# Side-chain edits to an antibody Fv against a cysteine dioxygenase

The site on this cysteine dioxygenase from Variovorax sp. poses a mixed chemical problem. Its strands present mostly small aliphatic side chains and a histidine, while the adjoining loops carry glutamates, a glutamine and exposed backbone groups. A binder has to cover the nonpolar surface while leaving the polar groups with partners. All structures and binding effects described here are computed from modelled interfaces, not measured.

Target sequence: MTTADIERMNERFAKLHLGVGKFAITLHHFTGPDVGDPHDHPYPFTTTILAGGYVEEVWRRGKDGWSSRLVHREVGSSHRVGASSIHRIVALPQGECVTSVVWHAEGARRREPRFYRLRRGVMQSRRWDEPRFRKMPPRP

Starting Fv: VH: EVQLQESGAELMKPGASVKISCKATGYSITTYSMEWIKQRPGHSLEWIGEINVFLGLTYYNEKVKGKVTFTADASSNTAYMQLSSLTSEDSAVYYCARGGGSLDYWGQGTTLTVSS VL: DIELTQSPATLSVTPGDSVSLSCRASQSILDLLHWYQQKSHESPRLLIKYASELLSGIPSRFSGSGSGTDFTLSINSVETEDFGVYFCQQNLNRPRTFGGGTKLDIK

The two are predicted to dock like this:
């Protein structure tokens, strides 16, 4: 049995959910960079670039604070993204990008995704479903 | 090994049309965009536009609006650029290049000469 | 359109000299700046992608740096095979644009 469902996330991003028998994949179609802040995800996933490609900002917390780097994801590449990885798509060199996404949810605990922003040297975050940013807690 | 082979040199009269081909080997033209670049003698490189076969999209430099048409044939793994209403300003070397990011593979160039 | 300004237009050197070629963008292009070499009667050849990533097979005497608006291609100890024209190119926005080129000539 084959199923297909399109979920429009915003004017620049759509998901196509495909089921074939007991298997499921999601295609992501981007037509612009992320408009929102850097974010993480509910589960880890593997993504494969099928067309276009994108450039992402990847954030990390080091001993001297928060920093970011640019990572270029080109056609034909595949990579695993941890659920707590913080990133934001900042450019689409070909104007559009199509990826396949395989979520690694089996046996994994769902976490609530968050948005992040750096303000005057202080990282703030909010849950995806909450309106207010709050100062992040100190490192444990 | 990735290679791009363009069609041979063209000598054309003003007002004519020409179709330049770019045959790809070593990869599928459905996985990377194909970009086209013009170089007149003594001038820099000028981006003409690109075709993305997978997405079914073409993009043209505004400077060539109405002069250039891109097509592709996936079964022959070949991209095409058609130039219409030729003038002496169209005399140049034309390159196809594999895109999607940087231009990592280039055709050998097709010299187009437009003279009366 | 994003303009790329290369300087100098011509650079005359003796083999063994070290040189730097400049490319300046009219607005930030992140690191989406690529460098090409074109020798006489040849197609351009990609040397460096994303400002600083040296392609396989390109000699280590070539390096690239910069981000945002200011970019540099450096050649440490120029060899006779390095003479030709160097172009920078951005692909952040359409139309894709190239710099005017820097000609590296023998003194």
């Amino acid at each position: 049995m084959t199923t297909a469902d399109i979920e429009r996330m915003n004017e620049r991003f759509a998901k196509l959910h495909l089921g074939v028998g007991k298997f499921a994949i999601t295609l992501h179609h981007f037509t612009g960079p992320d408009v929102g802040d850097p974010h993480d995800h509910p589960y880890p996933f593997t993504t494969t670039i099928l067309a276009g490609g994108y450039v992402e900002e990847v954030w990390r917390r080091g001993k001297d604070g928060w920093s970011s780097r640019l990572v270029h994801r080109e056609v034909g590449s595949s990579h695993r993204v941890g659920a707590s990885s913080i990133h934001r798509i900042v450019a689409l060199p070909q104007g559009e990008c199509v990826t396949s996404v395989v979520w690694h949810a089996e046996g994994a605990r769902r976490r609530e995704p968050r948005f992040y922003r750096l303000r005057r040297g202080v990282m703030q975050s909010r849950r995806w479903d909450e309106p207010r940013f709050r100062k992040m807690p100190p490192r444990p | 090994e990735v290679q791009l082979q363009e069609s041979g040199a063209e000598l054309m009269k003003p007002g004519a049309s020409v179709k330049i081909s770019c045959k790809a080997t070593g990869y599928s033209i459905t996985t990377y965009s194909m970009e086209w670049i013009k170089q007149r003698p003594g001038h820099s490189l000028e981006w003409i536009g690109e075709i993305n076969v997978f997405l079914g999209l073409t993009y043209y430099n505004e400077k060539v609006k109405g002069k250039v048409t891109f097509t592709a044939d996936a079964s022959s793994n070949t991209a095409y650029m058609q130039l219409s209403s030729l003038t002496s300003e169209d005399s140049a070397v034309y390159y196809c290049a594999r895109g999607g990011g940087s231009l990592d593979y280039w055709g050998q160039g097709t010299t187009l000469t437009v003279s009366s | 359109d994003i303009e790329l300004t290369q300087s100098p237009a011509t650079l005359s050197v003796t083999p063994g000299d070290s040189v730097s070629l400049s490319c300046r963008a009219s607005q930030s292009i992140l690191d989406l700046l690529h460098w090409y070499q074109q020798k006489s009667h040849e197609s351009p050849r990609l040397l460096i992608k994303y400002a600083s990533e040296l392609l396989s097979g390109i000699p280590s005497r070539f390096s690239g740096s910069g981000s945002g608006t200011d970019f540099t291609l450096s050649i440490n100890s120029v060899e006779t095979e390095d003479f030709g024209v160097y172009f920078c190119q951005q692909n952040l926005n359409r139309p894709r644009t190239f710099g005017g080129g820097t000609k590296l000539d023998i003194k």

HC and LC denote the binder's heavy and light chains, each numbered sequentially rather than by an antibody scheme. Every mutant is built from and compared with the parent sequence, meaning the best design up to that point.

## 1. LC Y50N

Relative to the parent sequence, LC Y50N is predicted to make the Fv a poorer binder. In CDR-L2, Y50 lies against target H72 and E74 and hydrogen-bonds to E74. The mutant has no reliable modelled pose, but asparagine probably lacks both the reach and the flat surface of tyrosine.

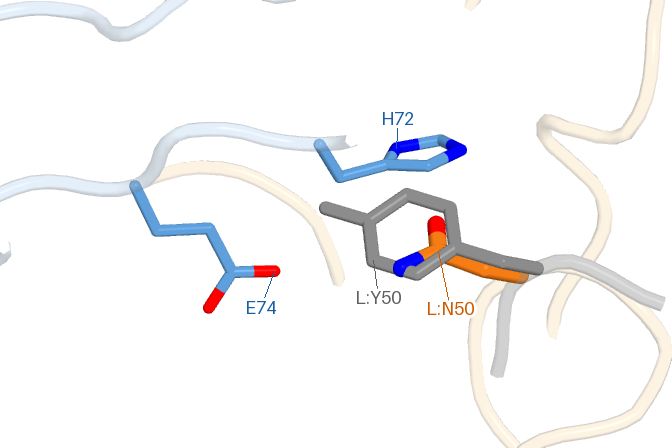
LC Y50N is shown with target H72 and E74, with the old side chain in gray, the new one in orange and target residues in blue. Throughout, dashed lines are the polar contacts of just the one model drawn; the discussion ignores those that don't recur across predictions.

## 2. HC L55I

HC L55I weakens the predicted association with the target. L55, in CDR-H2, rests against target E96, and the position of its replacement is uncertain. Isoleucine is similarly hydrophobic but branches nearer the backbone, which suggests that shape matters here.

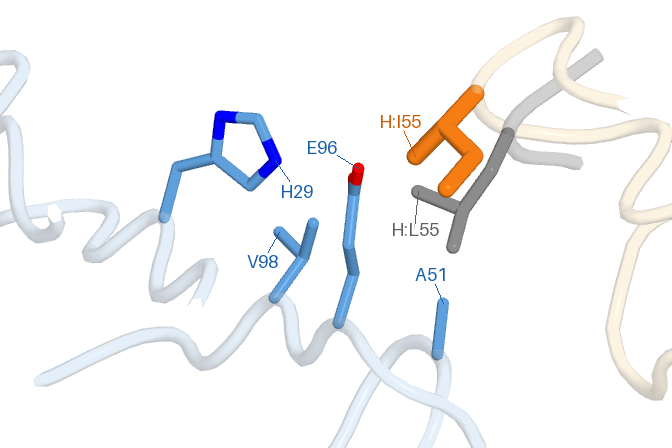
HC L55I is shown with target H29, A51, E96 and V98.

## 3. HC T31S, LC L32V and LC N91R

The mutant combining HC T31S, LC L32V and LC N91R is expected to bind less avidly than the parent sequence. LC L32 in CDR-L1 makes a nonpolar contact with target V55, whereas HC T31 and LC N91 only graze target V75 and P93, respectively. Valine may be too short, or arginine too bulky, but the complex is poorly defined and the effects cannot be separated.

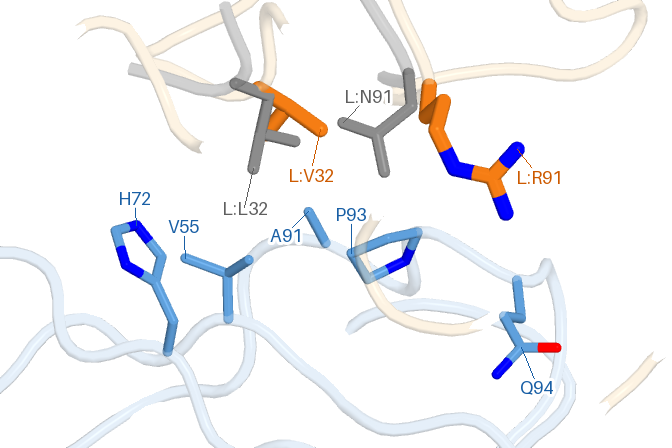
LC L32V and N91R are shown with target V55, H72, A91, P93 and Q94.

## 4. HC F54Y

HC F54Y yields a poorer predicted binder. The F54 ring in CDR-H2 covers target A51 and V98, neither of which has a side chain able to hydrogen-bond. No dependable pose emerges for the mutant; plausibly, the added hydroxyl crowds this patch or sheds water without finding a partner.

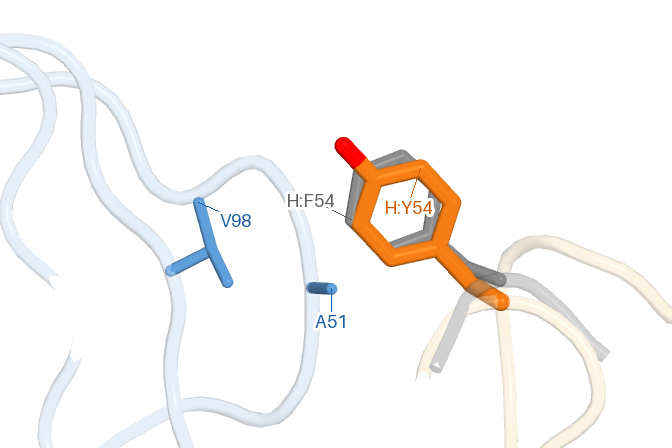
HC F54Y is shown with target A51 and V98.

## 5. LC D31E

LC D31E loosens the computed association with the target. D31, in CDR-L1, sits against target L70 and hydrogen-bonds to target H72. Glutamate keeps the charge but adds a methylene, which may carry the carboxylate past its partner. The mutant is modelled too uncertainly to confirm this.

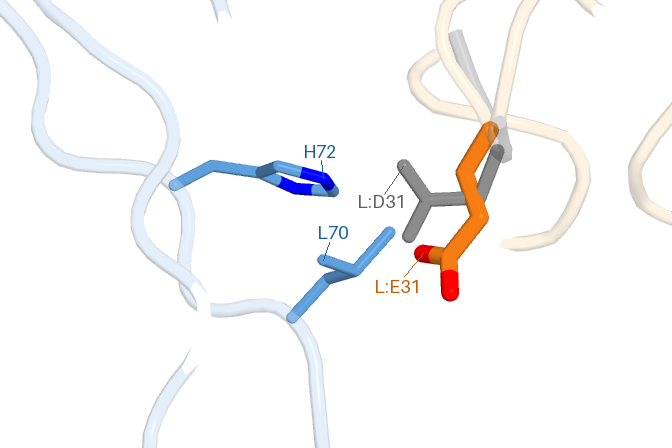
LC D31E is shown with target L70 and H72.

## 6. LC L30R

The LC L30R mutant is predicted to bind less avidly than the parent sequence. L30 in CDR-L1 only brushes target L70, V90 and A91, and arginine cannot be placed with confidence. Such light contacts explain little, although a charged group would be a poor match for these nonpolar neighbours.

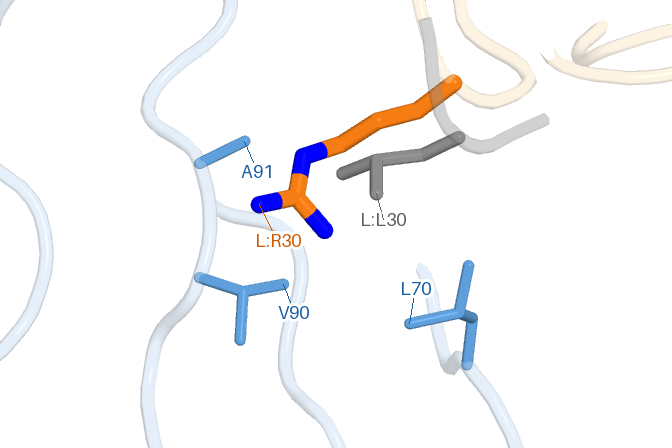
LC L30R is shown with target L70, V90 and A91.

## 7. HC L55Y

HC L55Y is computed to make the Fv a poorer binder. It replaces the leucine beside target E96 with a large ring, and the resulting pose is unresolved. Since both an isomer and a bulkier residue fare worse, the position seems to favor the particular contour of leucine.

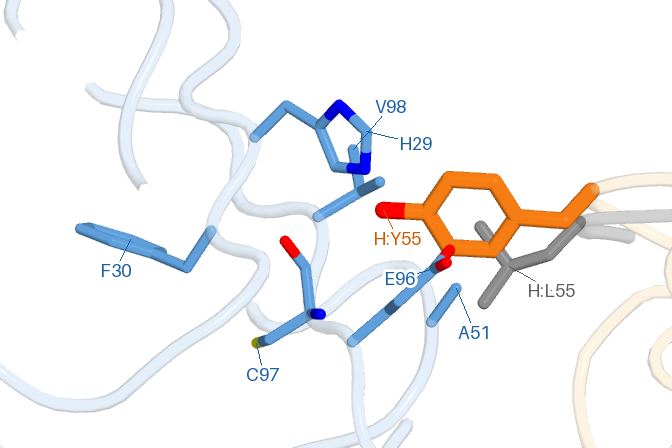
HC L55Y is shown with target H29, F30, A51, E96, C97 and V98.

## 8. LC R94K

LC R94K strengthens the predicted association with the target. In CDR-L3, lysine does what arginine does, lying along target Q94 and hydrogen-bonding to its backbone. The difference appears nearby, where HC E50 gains a hydrogen bond to Q94. The slimmer cation may leave more room for the polar groups around this glutamine. The edit joins the parent sequence.

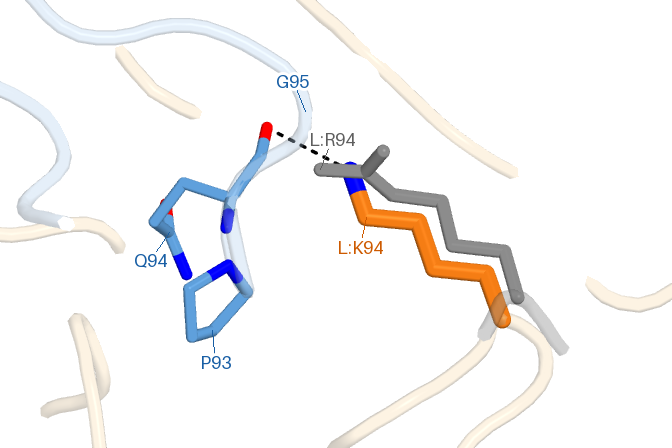
LC R94K is shown with target P93, Q94 and G95.

## 9. HC F54L

The HC F54L mutant is expected to bind far less avidly than the parent sequence, and it has no well-defined pose. Leucine remains hydrophobic but offers less surface to target A51 and V98 than a phenyl ring. Taken with the tyrosine result, this suggests that the patch prefers a broad, flat group with no polar substituent.

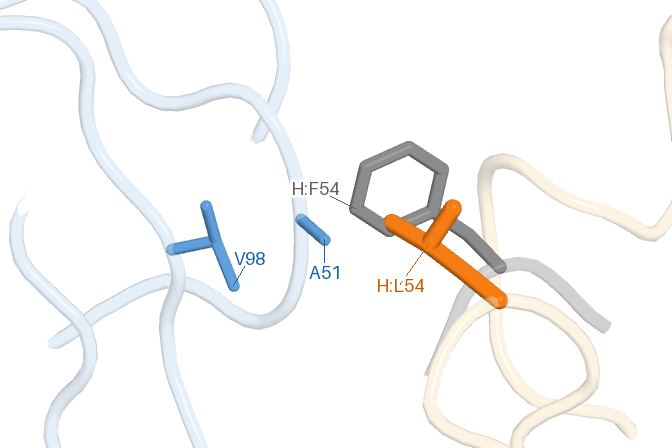
HC F54L is shown with target A51 and V98.

## 10. LC D31N

LC D31N produces a much poorer predicted binder. In the parent sequence, D31 both touches and hydrogen-bonds to target H72; where asparagine would sit is unclear. The amide keeps the length of aspartate but loses the charge and turns an acceptor into a donor. As glutamate is also disfavored, H72 appears to need a carboxylate on a short side chain.

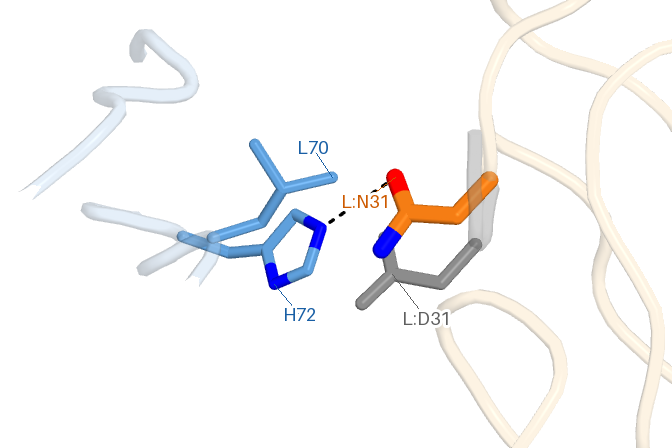
LC D31N is shown with target L70 and H72.

## 11. HC T31K, HC L55P and LC L92N

Together, HC T31K, HC L55P and LC L92N greatly weaken the modelled association. HC L55 now lies against target A51 as well as E96, while HC T31 and LC L92 make only glancing contact with target V75 and A91, respectively. Proline could shrink the L55 contact and distort CDR-H2, in keeping with the other results at that position. With simultaneous edits and no trustworthy pose, however, the cause remains open.

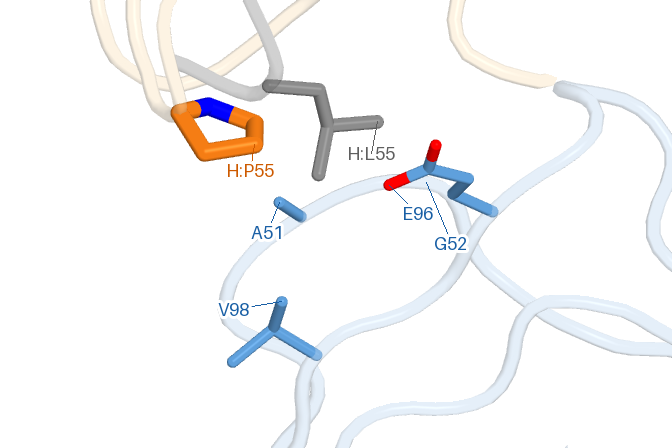
HC L55P is shown with target A51, G52, E96 and V98.

## 12. LC Y50H

The LC Y50H mutant is predicted to bind less avidly than the parent sequence. Histidine retains an aromatic ring to set against target H72, but it is shorter than tyrosine and may not reach target E74. Its placement is uncertain. The histidine and asparagine results both point to a need for the full phenol side chain.

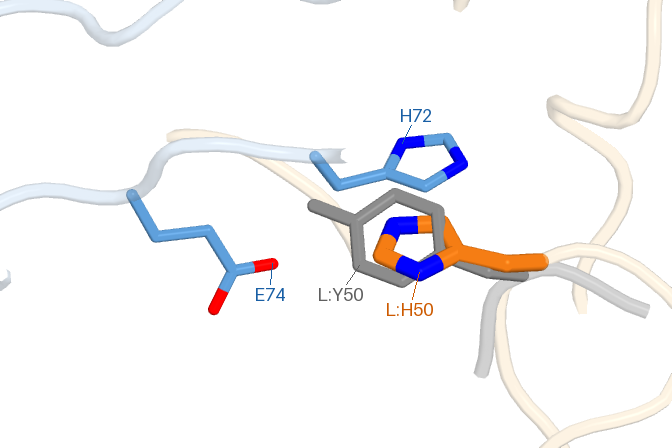
LC Y50H is shown with target H72 and E74.

## 13. HC G100N

HC G100N is computed to make the Fv a better binder. Glycine at this CDR-H3 position scarcely meets target G52 and Q94, whereas asparagine settles against target E74 and hydrogen-bonds to the backbone of target V75. A small neutral amide suits an exposed backbone next to an acidic residue. The new contacts apparently outweigh the loss of hydrogen bonds from HC E50 and N52 to target Q94, and the edit is carried forward.

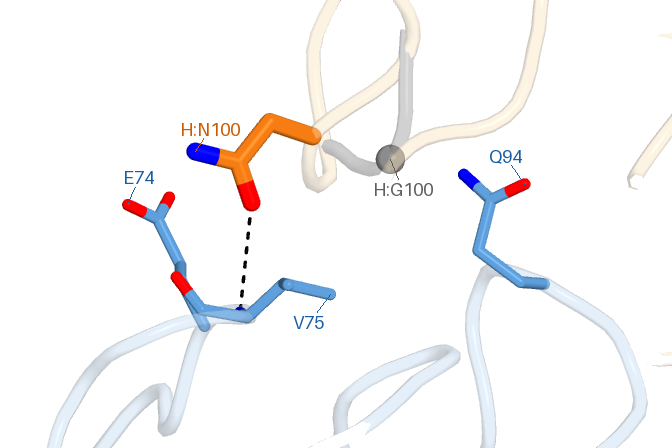
HC G100N is shown with target E74, V75 and Q94.

## 14. HC E35N, HC E50F and LC L92T

The combination of HC E35N, HC E50F and LC L92T sharply weakens the predicted association. The HC glutamates, in CDR-H1 and CDR-H2, lie at the fringe of target Q94, and LC L92 in CDR-L3 skims target A91. Removing both acids and adding a phenyl ring may spoil the polar surroundings of Q94. No credible pose is available, and no single edit can be blamed.

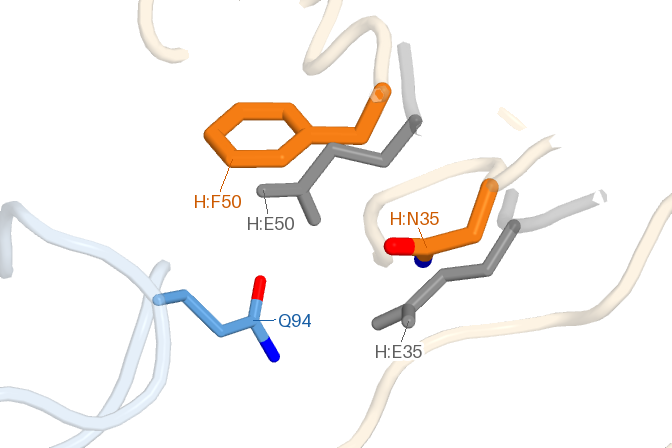
HC E50F and E35N are shown with target Q94.

## 15. HC L103G

The HC L103G mutant is expected to bind less avidly than the parent sequence. Neither residue makes a persistent contact with the target, so the interface offers no direct explanation. Glycine may remove internal support from CDR-H3 and make the loop more flexible.

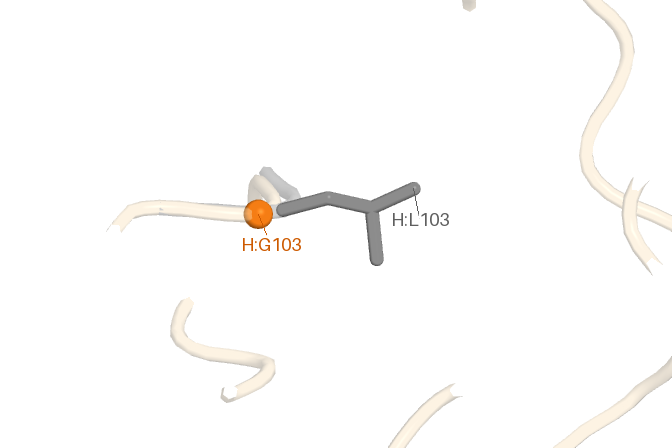
HC L103G is shown, with no target residue near enough to be drawn.

## 16. HC L57R, HC G101P and LC R96L

Relative to the parent sequence, HC L57R, HC G101P and LC R96L together make a better predicted binder. In CDR-H2, HC L57 merely rests against target E96, whereas arginine forms a salt bridge with it. In CDR-H3, HC G101 hardly reaches target Q94, whereas proline fits against both P93 and Q94 and may stiffen the loop. In CDR-L3, LC R96L gives up a hydrogen bond to the backbone of target P93, and the leucine makes no lasting target contact.

Elsewhere, LC L32 gains contact with target P93, HC N100 loses its hydrogen bond to target V75, and LC K94 no longer lies along target Q94. Charge pairing and better coverage of P93 plausibly outweigh these losses, although no mutant isolates any of the edits. All three are kept.

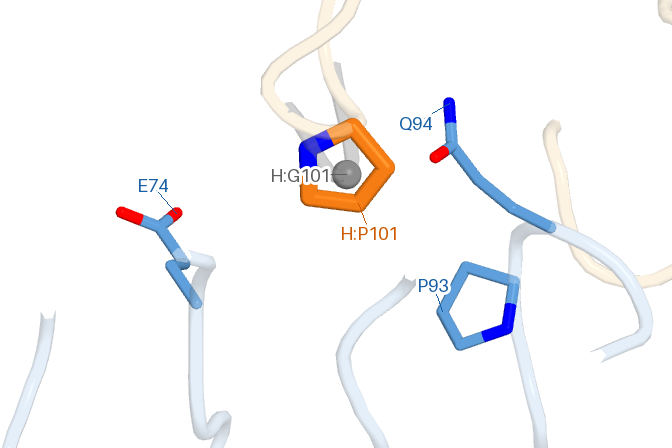
HC G101P is shown with target E74, P93 and Q94.

## Final design and what the site favors

The best design overall carries HC L57R, G100N and G101P with LC R94K and R96L. It is predicted to bind far better than the starting Fv, and its modelled interface is moderately confident.

Final Fv: VH: EVQLQESGAELMKPGASVKISCKATGYSITTYSMEWIKQRPGHSLEWIGEINVFLGRTYYNEKVKGKVTFTADASSNTAYMQLSSLTSEDSAVYYCARGNPSLDYWGQGTTLTVSS VL: DIELTQSPATLSVTPGDSVSLSCRASQSILDLLHWYQQKSHESPRLLIKYASELLSGIPSRFSGSGSGTDFTLSINSVETEDFGVYFCQQNLNKPLTFGGGTKLDIK

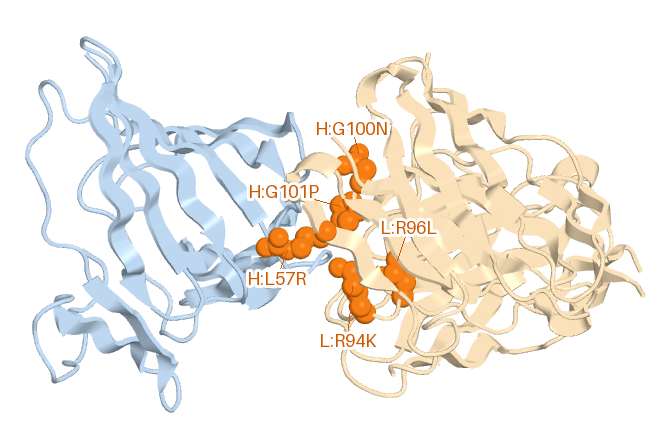
The final complex is shown with the target in pale blue, the binder in pale orange and side chains that differ from the start as orange spheres.

On the target's strands, the predictions favor closely matched shapes. HC F54 supplies an unsubstituted aromatic ring over target L50, A51 and V98, with leucine at HC 55 also covering A51. LC D31 offers a short carboxylate to target H72, and LC L32 spans target V55 and P93.

On the loops, the predictions favor complementary charges and hydrogen-bonding groups. Target E74 pairs with framework residue LC K49 and with LC Y50, whose ring also covers H72. Target E96 pairs with HC R57 and Y59. Target Q94 hydrogen-bonds to HC S33 and E35, and through its backbone to LC K94, where lysine is preferred to arginine. In CDR-H3, asparagine is favored over glycine at HC 100, although its hydrogen bond does not persist. HC P101 covers target P93 and Q94, but like HC R57 it is supported only as part of a combined change.

The predictions argue against even conservative replacements of HC F54, HC L55, LC D31 and LC Y50. They also disfavor arginine at LC 30 beside the nonpolar surface, glycine at HC 103 and, less certainly, removal of the acids around target Q94.